# Fitting an antibody to a cupin surface

A surface rich in alanine, glycine, proline and valine offers few side chains for polar pairing, so a binder must work largely with small nonpolar patches and exposed backbone. Such is this site on a cupin domain-containing protein from Actinomycetes. All structures and binding effects described here come from computation, not measurement.

Target sequence: MTQHVPLADTRAVATPAATMRTYAAPSTAPGLPLAVWRTELPAGSAGPLHRIDVDHVVVVVQGTLVAEVDGVRSELPAGDGIVLPAGRPRRLAAGPGADVVTLTSALPGSQAQVGDGDPVAVPWAS

Starting antibody Fv: VH: QVQLVQSGAEVKKPGASVKVSCKASGYTSDDDYMHWVRQAPGQGLEWIGYIRGYNDYAYYNQKFKNRVTMTRDTSTSTAYMELSRLRSEDTAVYYCAREYYYPFTAGKVEYIWGQGTTLTVSS VL: DIQMTQSPSSLSASVGDRVTITCKASQSLSSGSLTFLNWYQQKPGKAPKLLIYAASNLASGVPSRFSGSGSGTDFTLTISPVQAEDFATYYCQQFLQRQTTFGAGTKLELK

In silico complex, binder last:
């Protein structure tokens, strides 16, 4: 079924580090075999070190994303993408100079894990 | 278990600066935030800003951004808040508060608080 | 900035009473299924203690006589029945934005 999802109407979830806006997920597009969301990282913000149980593909829309995967740091300008393998520790951040916007696609229903904590559902991908 | 111990009471004159310390003991994570919150006598809580452990990025309440600096020293596990150009309205108890960052339980913020540092600004 | 308006500023109660404290935000604190609103208790000379997180969830070790409700912009903390140790000041806090804000507080006093 065709669904237009205006940015202003996206389901938004905020954390201290970022705002995530969902275009597609099981709760908004039942039966669709993928989740897609926008992440807005304010300048200077950094997410946690974490793992995800599915691969993420992240495309940078605005700013320069700083990605740390298995301790290896990469800087990605707008237009670039990165594949974040399942199970690999990662941290995503924005430098102090500008906000970062990304689009992420993944299999739906993913879970995240911080350290040795219990896996929890990723709210913006559910 | 994290405990936060703050520096002792300060008495300052208008126009001076103060630097309050907050020493953490116990397990700490680069993912955590150190917040500073103040409370004037008989008044409510006022958030001043935070410093992010991972990258030392500080973000300030707009009211204070031109007068406050937050830093930390990893070798001593100590965070600092410096407030300049003091005036009598800055008389308050200043708390440090450590936020355990739980991004995937969004909507939950839980702090470990220091004991508070009393600042008196008077002529 | 999101302004938080708390009412009443003070209230008197007897042990055993039911009391209700309200908090209004200048814009919605709900985003997705989550609500970015905490309630705290503070006694004189002490740091604040978390009572309720995400508008309605009881924090660990907090007695069930405390409850929170509301969504969007309107939130309520209820204490029933009031106990002697509950005479304190109560604050709401929004953290939808990086610049978090607290309500002005509600002082609960023994009648």
């Amino acid at each position: 079924m065709t669904q237009h999802v205006p940015l202003a109407d996206t389901r938004a979830v905020a954390t201290p580090a970022a705002t995530m806006r969902t275009y597609a997920a099981p709760s908004t597009a039942p039966g669709l075999p993928l989740a897609v969301w926008r992440t807005e990282l304010p300048a200077g913000s950094a997410g946690p070190l974490h793992r995800i149980d599915v691969d993420h593909v992240v495309v940078v829309v605005q700013g320069t994303l700083v990605a740390e995967v298995d301790g290896v740091r990469s800087e990605l300008p707008a237009g670039d993408g990165i594949v974040l393998p399942a199970g690999r520790p990662r941290r995503l951040a924005a430098g102090p100079g500008a906000d970062v916007v990304t689009l992420t696609s993944a299999l739906p229903g993913s879970q995240a894990q911080v350290g040795d904590g219990d896996p929890v559902a990723v709210p913006w991908a559910s | 278990q994290v405990q936060l111990v703050q520096s002792g009471a300060e008495v300052k004159k208008p126009g001076a600066s103060v630097k309050v310390s907050c020493k953490a003991s116990g397990y700490t994570s680069d993912d955590d935030y150190m917040h500073w919150v103040r409370q004037a006598p008989g008044q409510g809580l006022e958030w001043i800003g935070y410093i992010r452990g991972y990258n030392d990025y500080a973000y300030y309440n707009q009211k204070f951004k031109n007068r406050v600096t937050m830093t930390r020293d990893t070798s001593t596990s100590t965070a600092y808040m410096e407030l300049s150009r003091l005036r009598s309205e800055d008389t308050a108890v200043y708390y440090c508060a450590r936020e355990y960052y739980y991004p995937f339980t969004a909507g939950k913020v839980e702090y470990i608080w220091g004991q508070g540092t009393t600042l008196t600004v008077s002529s | 900035d999101i302004q938080m308006t708390q009412s009443p500023s003070s209230l008197s109660a007897s042990v055993g009473d039911r009391v209700t404290i309200t908090c209004k935000a200048s814009q919605s604190l709900s985003s997705g299924s989550l609500t970015f609103l905490n309630w705290y208790q503070q006694k004189p000379g002490k740091a604040p203690k978390l009572l309720i997180y995400a508008a309605s969830n009881l924090a660990s070790g907090v007695p069930s006589r405390f409850s929170g409700s509301g969504s969007g912009t309107d939130f309520t903390l209820t204490i029933s029945p009031v106990q002697a140790e509950d005479f304190a000041t109560y604050y709401c806090q929004q953290f939808l934005q990086r610049q978090t804000t607290f309500g002005a507080g509600t002082k609960l006093e023994l009648k």

Numbering runs sequentially along each chain rather than following an antibody scheme. Each mutant is made from, and compared with, the best design so far, called the incumbent.

## CDR-H1, CDR-L1 and CDR-H2

Problem: After heavy-chain Asp31Gln/light-chain Ser31Tyr, does the binder attach better than before?

Solution: No, it is predicted to attach far less well. Heavy-chain Asp31 forms a salt bridge with target Arg91 and hydrogen-bonds to the target's Leu49 backbone, while light-chain Ser31 bonds to the backbone of target Ala12. The mutant cannot be placed reliably, so its contacts are unknown, and neither substitution can be blamed alone.

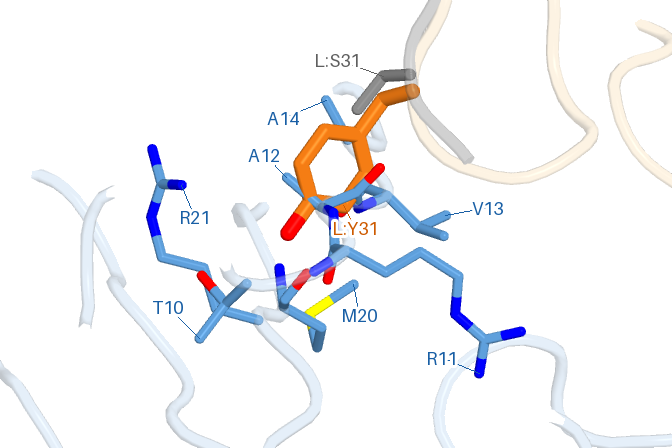
Light-chain Ser31Tyr is laid onto the earlier pose near target Ala12, Val13 and Ala14, with the old side chain gray, the new orange and the target blue. Each close-up shows one of several predicted models, with close polar atoms joined by dashes; a bond that most other predictions lack is treated as absent in the text.

Problem: How does heavy-chain Arg52Asn compare with the incumbent?

Solution: It probably outperforms the incumbent and is carried forward. In CDR-H2, the arginine bonds to the backbone of target Ala46 and Gly47 but sits near the positive target Arg91. Neutral asparagine bonds to the target's Gly44 backbone instead, plausibly relieving repulsion. The pose shifts, and heavy-chain Tyr33 trades contact with target Pro16 for a hydrogen bond to the target's Ala46 backbone.

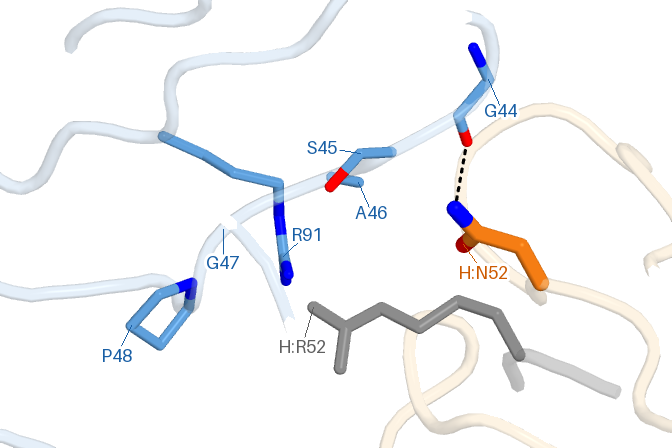
Heavy-chain Arg52Asn is shown with target Gly44 through Pro48 and Arg91.

## CDR-H3 and CDR-L1

Problem: Does heavy-chain Ala106Pro/light-chain Phe36Tyr weaken or strengthen the grip?

Solution: It strengthens the predicted grip, and both substitutions stay. The alanine has no stable contact, whereas proline rests against target Val13 and Pro123. The tyrosine gives up phenylalanine's contacts with target Thr15 and Pro16 but stays against Ala14 and hydrogen-bonds to its backbone. Either the nonpolar fit or the new bond could explain the gain.

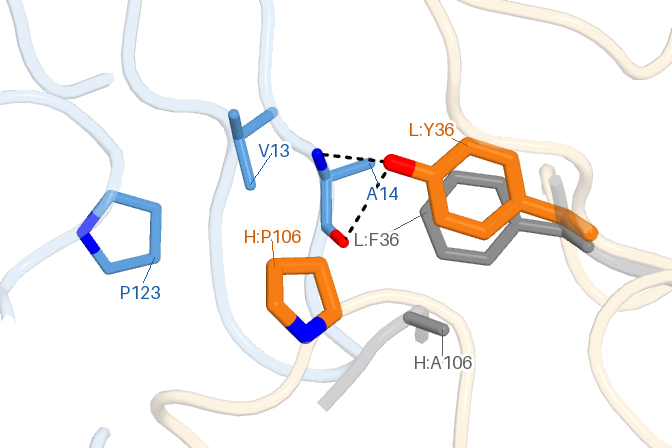
Heavy-chain Ala106Pro/light-chain Phe36Tyr appears beside target Val13, Ala14 and Pro123, with the old binder laid onto the new pose.

Problem: Does heavy-chain Tyr100Arg leave binding better or worse?

Solution: Neither; modelled binding looks about equal, and the incumbent stays. Neither side chain keeps contact with the target, which probably explains why this CDR-H3 position tolerates a new charge.

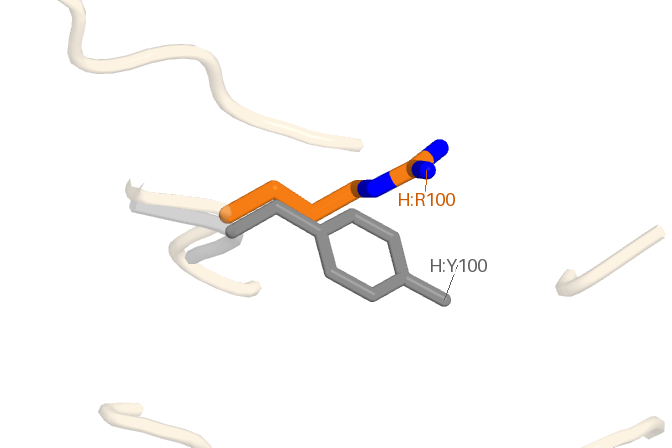
Heavy-chain Tyr100Arg is shown with no target residue near enough to draw.

Problem: Is the effect of light-chain Ser31Asp on affinity positive, negative or null?

Solution: The predicted effect is negative, so the substitution is dropped. Serine's hydrogen bond to the backbone of target Ala12 gives way to simple contact. Charged aspartate cannot donate a hydrogen bond, suggesting that the small hydroxyl matters here.

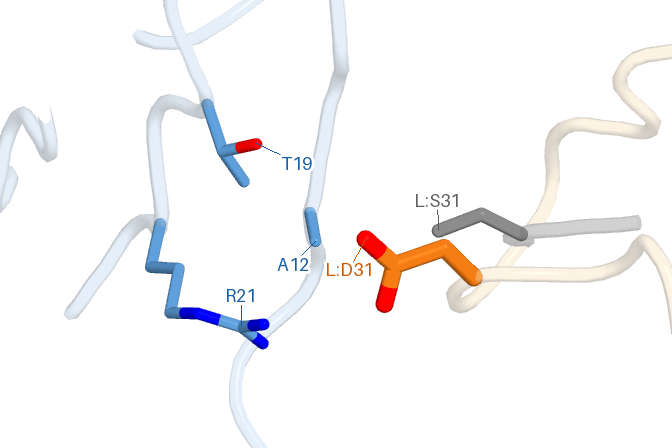
Light-chain Ser31Asp is shown with target Ala12, Thr19 and Arg21.

## CDR-L3 and the heavy-chain loops

Problem: Does heavy-chain Val109Trp/light-chain Arg98Trp make the binder attach better?

Solution: No, predicted attachment is far poorer, and the incumbent stays. The valine touches target Pro16, while the arginine lies against target Pro42 and bonds to the Ala43 backbone. Bulky tryptophans may crowd these spots, but no dependable pose emerges to show it.

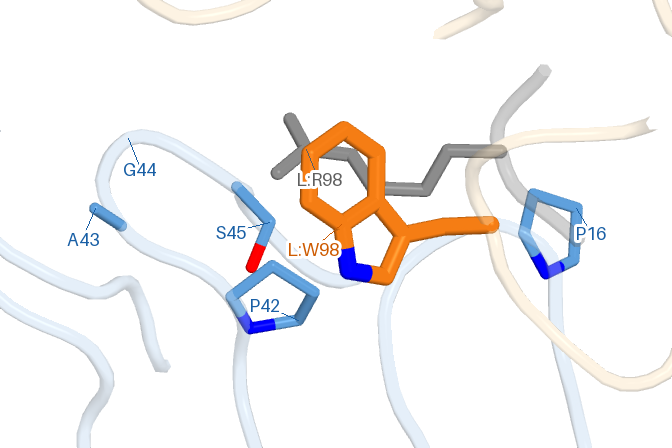
Light-chain Arg98Trp is shown with target Pro16 and Pro42 through Ser45.

Problem: How does heavy-chain Tyr54Phe/light-chain Arg98Phe fare against the incumbent?

Solution: It probably underperforms by a wide margin and is discarded. Heavy-chain Tyr54 contacts target Ala46, Arg91 and Ala93 and hydrogen-bonds to Glu68. Phenylalanine side chains can supply neither that bond nor the arginine's bond to target Ala43. Either loss could matter, though the mutant's placement is too uncertain to tell.

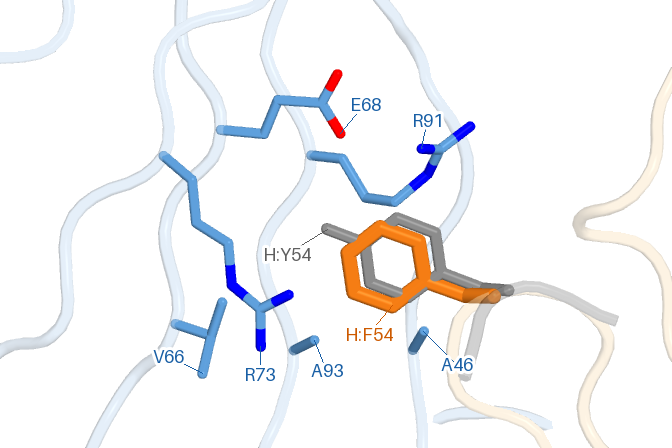
Heavy-chain Tyr54Phe is shown with target Ala46, Glu68, Arg91 and Ala93.

## Along target Ala12 to Pro16

Problem: Is the grip weakened or strengthened by heavy-chain Pro106Tyr/light-chain Leu34Tyr?

Solution: The computed grip weakens, so neither is kept. Both tyrosines retain contact with target Val13. The heavy-chain one adds target Thr15 and Trp124, and the light-chain one adds target Pro123. However, heavy-chain Phe104 loses target Val122 and Pro123, so the larger rings may gain contact at a neighbour's expense.

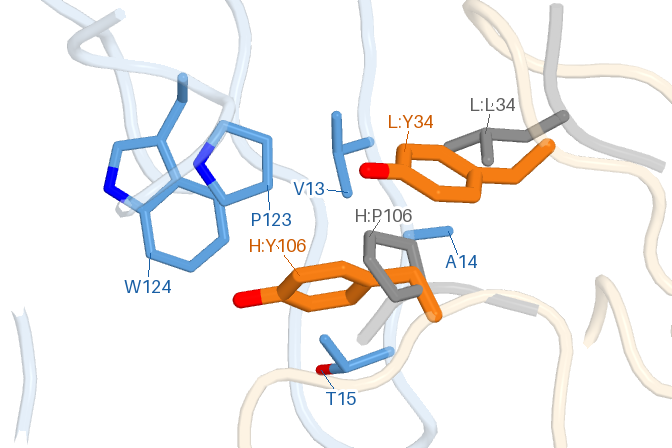
Heavy-chain Pro106Tyr/light-chain Leu34Tyr is shown with target Val13, Thr15, Pro123 and Trp124.

Problem: Is binding better or worse with light-chain Ser31Ile/Tyr36Glu?

Solution: It is predicted to be far worse, and the incumbent stays. Isoleucine touches target Ala12 and Ala14, while glutamate only grazes Ala14 through Pro16. Both original hydrogen bonds to this strand's backbone disappear, as does light-chain Arg98's bond to target Ala43. Added nonpolar contact apparently cannot compensate.

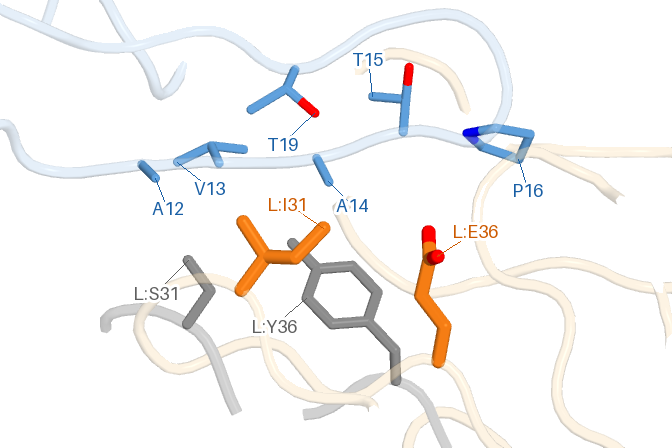
Light-chain Ser31Ile/Tyr36Glu is shown along target Ala12 through Pro16.

Problem: Does heavy-chain Glu99Leu/light-chain Ser33Gly have a positive, negative or null effect on affinity?

Solution: The expected effect is positive, and this mutant becomes the incumbent. Leucine, like the glutamate, lies against target Pro16, whose nonpolar ring probably prefers an uncharged partner. Light-chain position 33 has no lasting contact either way, but neighbouring Gly32 gains a backbone-to-backbone bond with target Ala12, perhaps through added flexibility. Heavy-chain Asn52 loses its bond to target Gly44. Neither substitution can be credited alone.

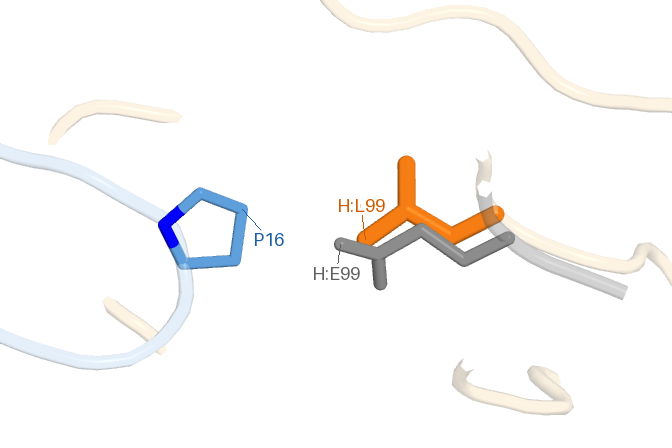
Heavy-chain Glu99Leu is shown beside target Pro16.

## Around the target's Pro42 to Leu49 loop

Problem: With heavy-chain Asp31Lys/Tyr57Leu, does the binder attach better than before?

Solution: No, modelled attachment is much weaker, and both are dropped. Lysine loses aspartate's salt bridge and backbone bond and merely brushes target Arg91, which probably repels it. Leucine keeps tyrosine's contact with target Pro96 but not with Ala43 or Gly44. Both changes may contribute.

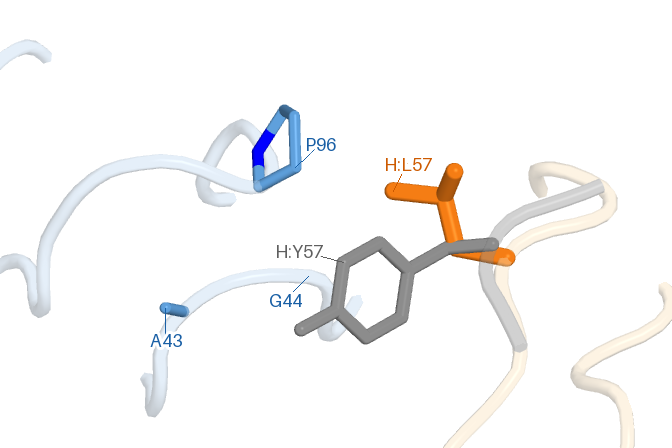
Heavy-chain Tyr57Leu is shown with target Ala43, Gly44 and Pro96.

Problem: How does heavy-chain Asp30Glu/Tyr33Pro measure up to the incumbent?

Solution: It probably matches the incumbent, which stays. The aspartate only skims target Arg91, the tyrosine bonds to the target's Ala46 backbone, and neither replacement holds a contact. Heavy-chain Asp31 also loses its hold on target Pro48 and Leu49, though its salt bridge survives. The contacts do not explain why these losses cost so little.

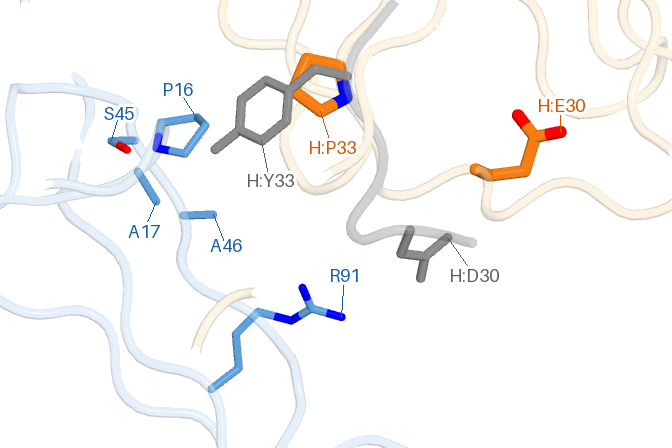
Heavy-chain Asp30Glu/Tyr33Pro is shown with target Pro16, Ala46 and Arg91.

Problem: Does heavy-chain Pro103Ala/light-chain Tyr36Phe leave binding better or worse?

Solution: Predicted binding is far worse, so neither is kept. Alanine loses proline's contacts with target Pro48 and Val114. Phenylalanine touches target Pro16 instead of bonding to Ala14, and light-chain Ser31 loses its bond to target Ala12. A looser CDR-H3, the missing bonds or both could be responsible.

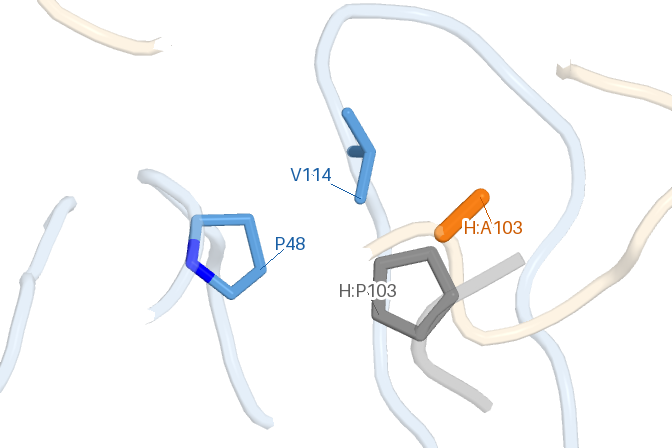
Heavy-chain Pro103Ala is shown with target Pro48 and Val114.

Problem: Does heavy-chain Asn52Trp/Tyr57Ser weaken or strengthen the grip?

Solution: It greatly weakens the predicted grip, and the incumbent stays. Tryptophan leans on target Ala46, which asparagine only grazes. Serine bonds to the target's Gly44 backbone but gives up the ring's contact across Ala43, Gly44 and Pro96, and light-chain Leu34 loses target Val13. Added bulk at one position or lost surface at the other may spoil the fit.

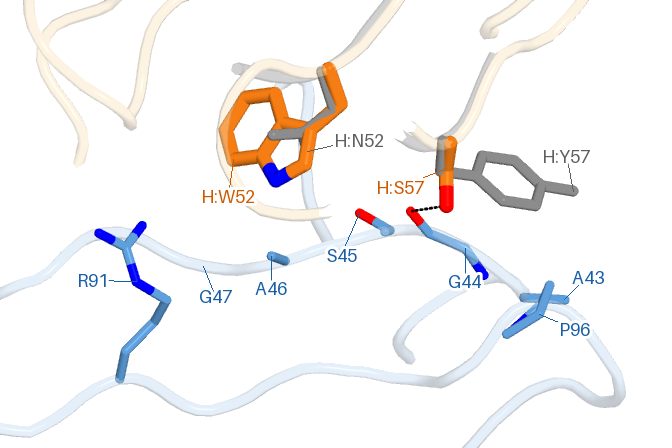
Heavy-chain Asn52Trp/Tyr57Ser is shown with target Ala43 through Gly47, Arg91 and Pro96.

## The whole interface

The best design carries heavy-chain Arg52Asn/Glu99Leu/Ala106Pro and light-chain Ser33Gly/Phe36Tyr. It is predicted to bind far better than the start, with a confidently modelled interface.

Final sequence: VH: QVQLVQSGAEVKKPGASVKVSCKASGYTSDDDYMHWVRQAPGQGLEWIGYINGYNDYAYYNQKFKNRVTMTRDTSTSTAYMELSRLRSEDTAVYYCARLYYYPFTPGKVEYIWGQGTTLTVSS VL: DIQMTQSPSSLSASVGDRVTITCKASQSLSSGGLTYLNWYQQKPGKAPKLLIYAASNLASGVPSRFSGSGSGTDFTLTISPVQAEDFATYYCQQFLQRQTTFGAGTKLELK

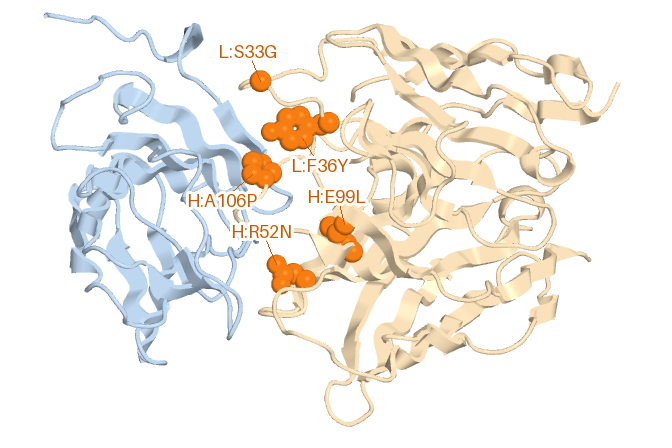
The final complex shows the target in pale blue, the binder in pale orange and the substituted side chains as orange spheres.

The predictions favor a nonpolar CDR-H3. Heavy-chain Phe104, never varied, lies against target His50, Ala112, Val114, Val120 and Val122 through Trp124, while heavy-chain Leu99, Pro103 and Pro106 cover target prolines and valines. Near target Arg91, they favor acidic heavy-chain Asp31 and a small neutral residue at heavy-chain position 52.

They also favor hydrogen-bond donors: light-chain Ser31, Tyr36 and Arg98 for the target's backbone, and heavy-chain Tyr54 for target Glu68. An aromatic ring at heavy-chain position 57 covers target Ala43 and Gly44. Most of these preferences are inferred from paired substitutions; only those at heavy-chain 52 and light-chain 31 are tested alone. The predictions argue against positive charge beside target Arg91, extra bulk around target Val13, and trading the light chain's hydrogen bonds for nonpolar contact.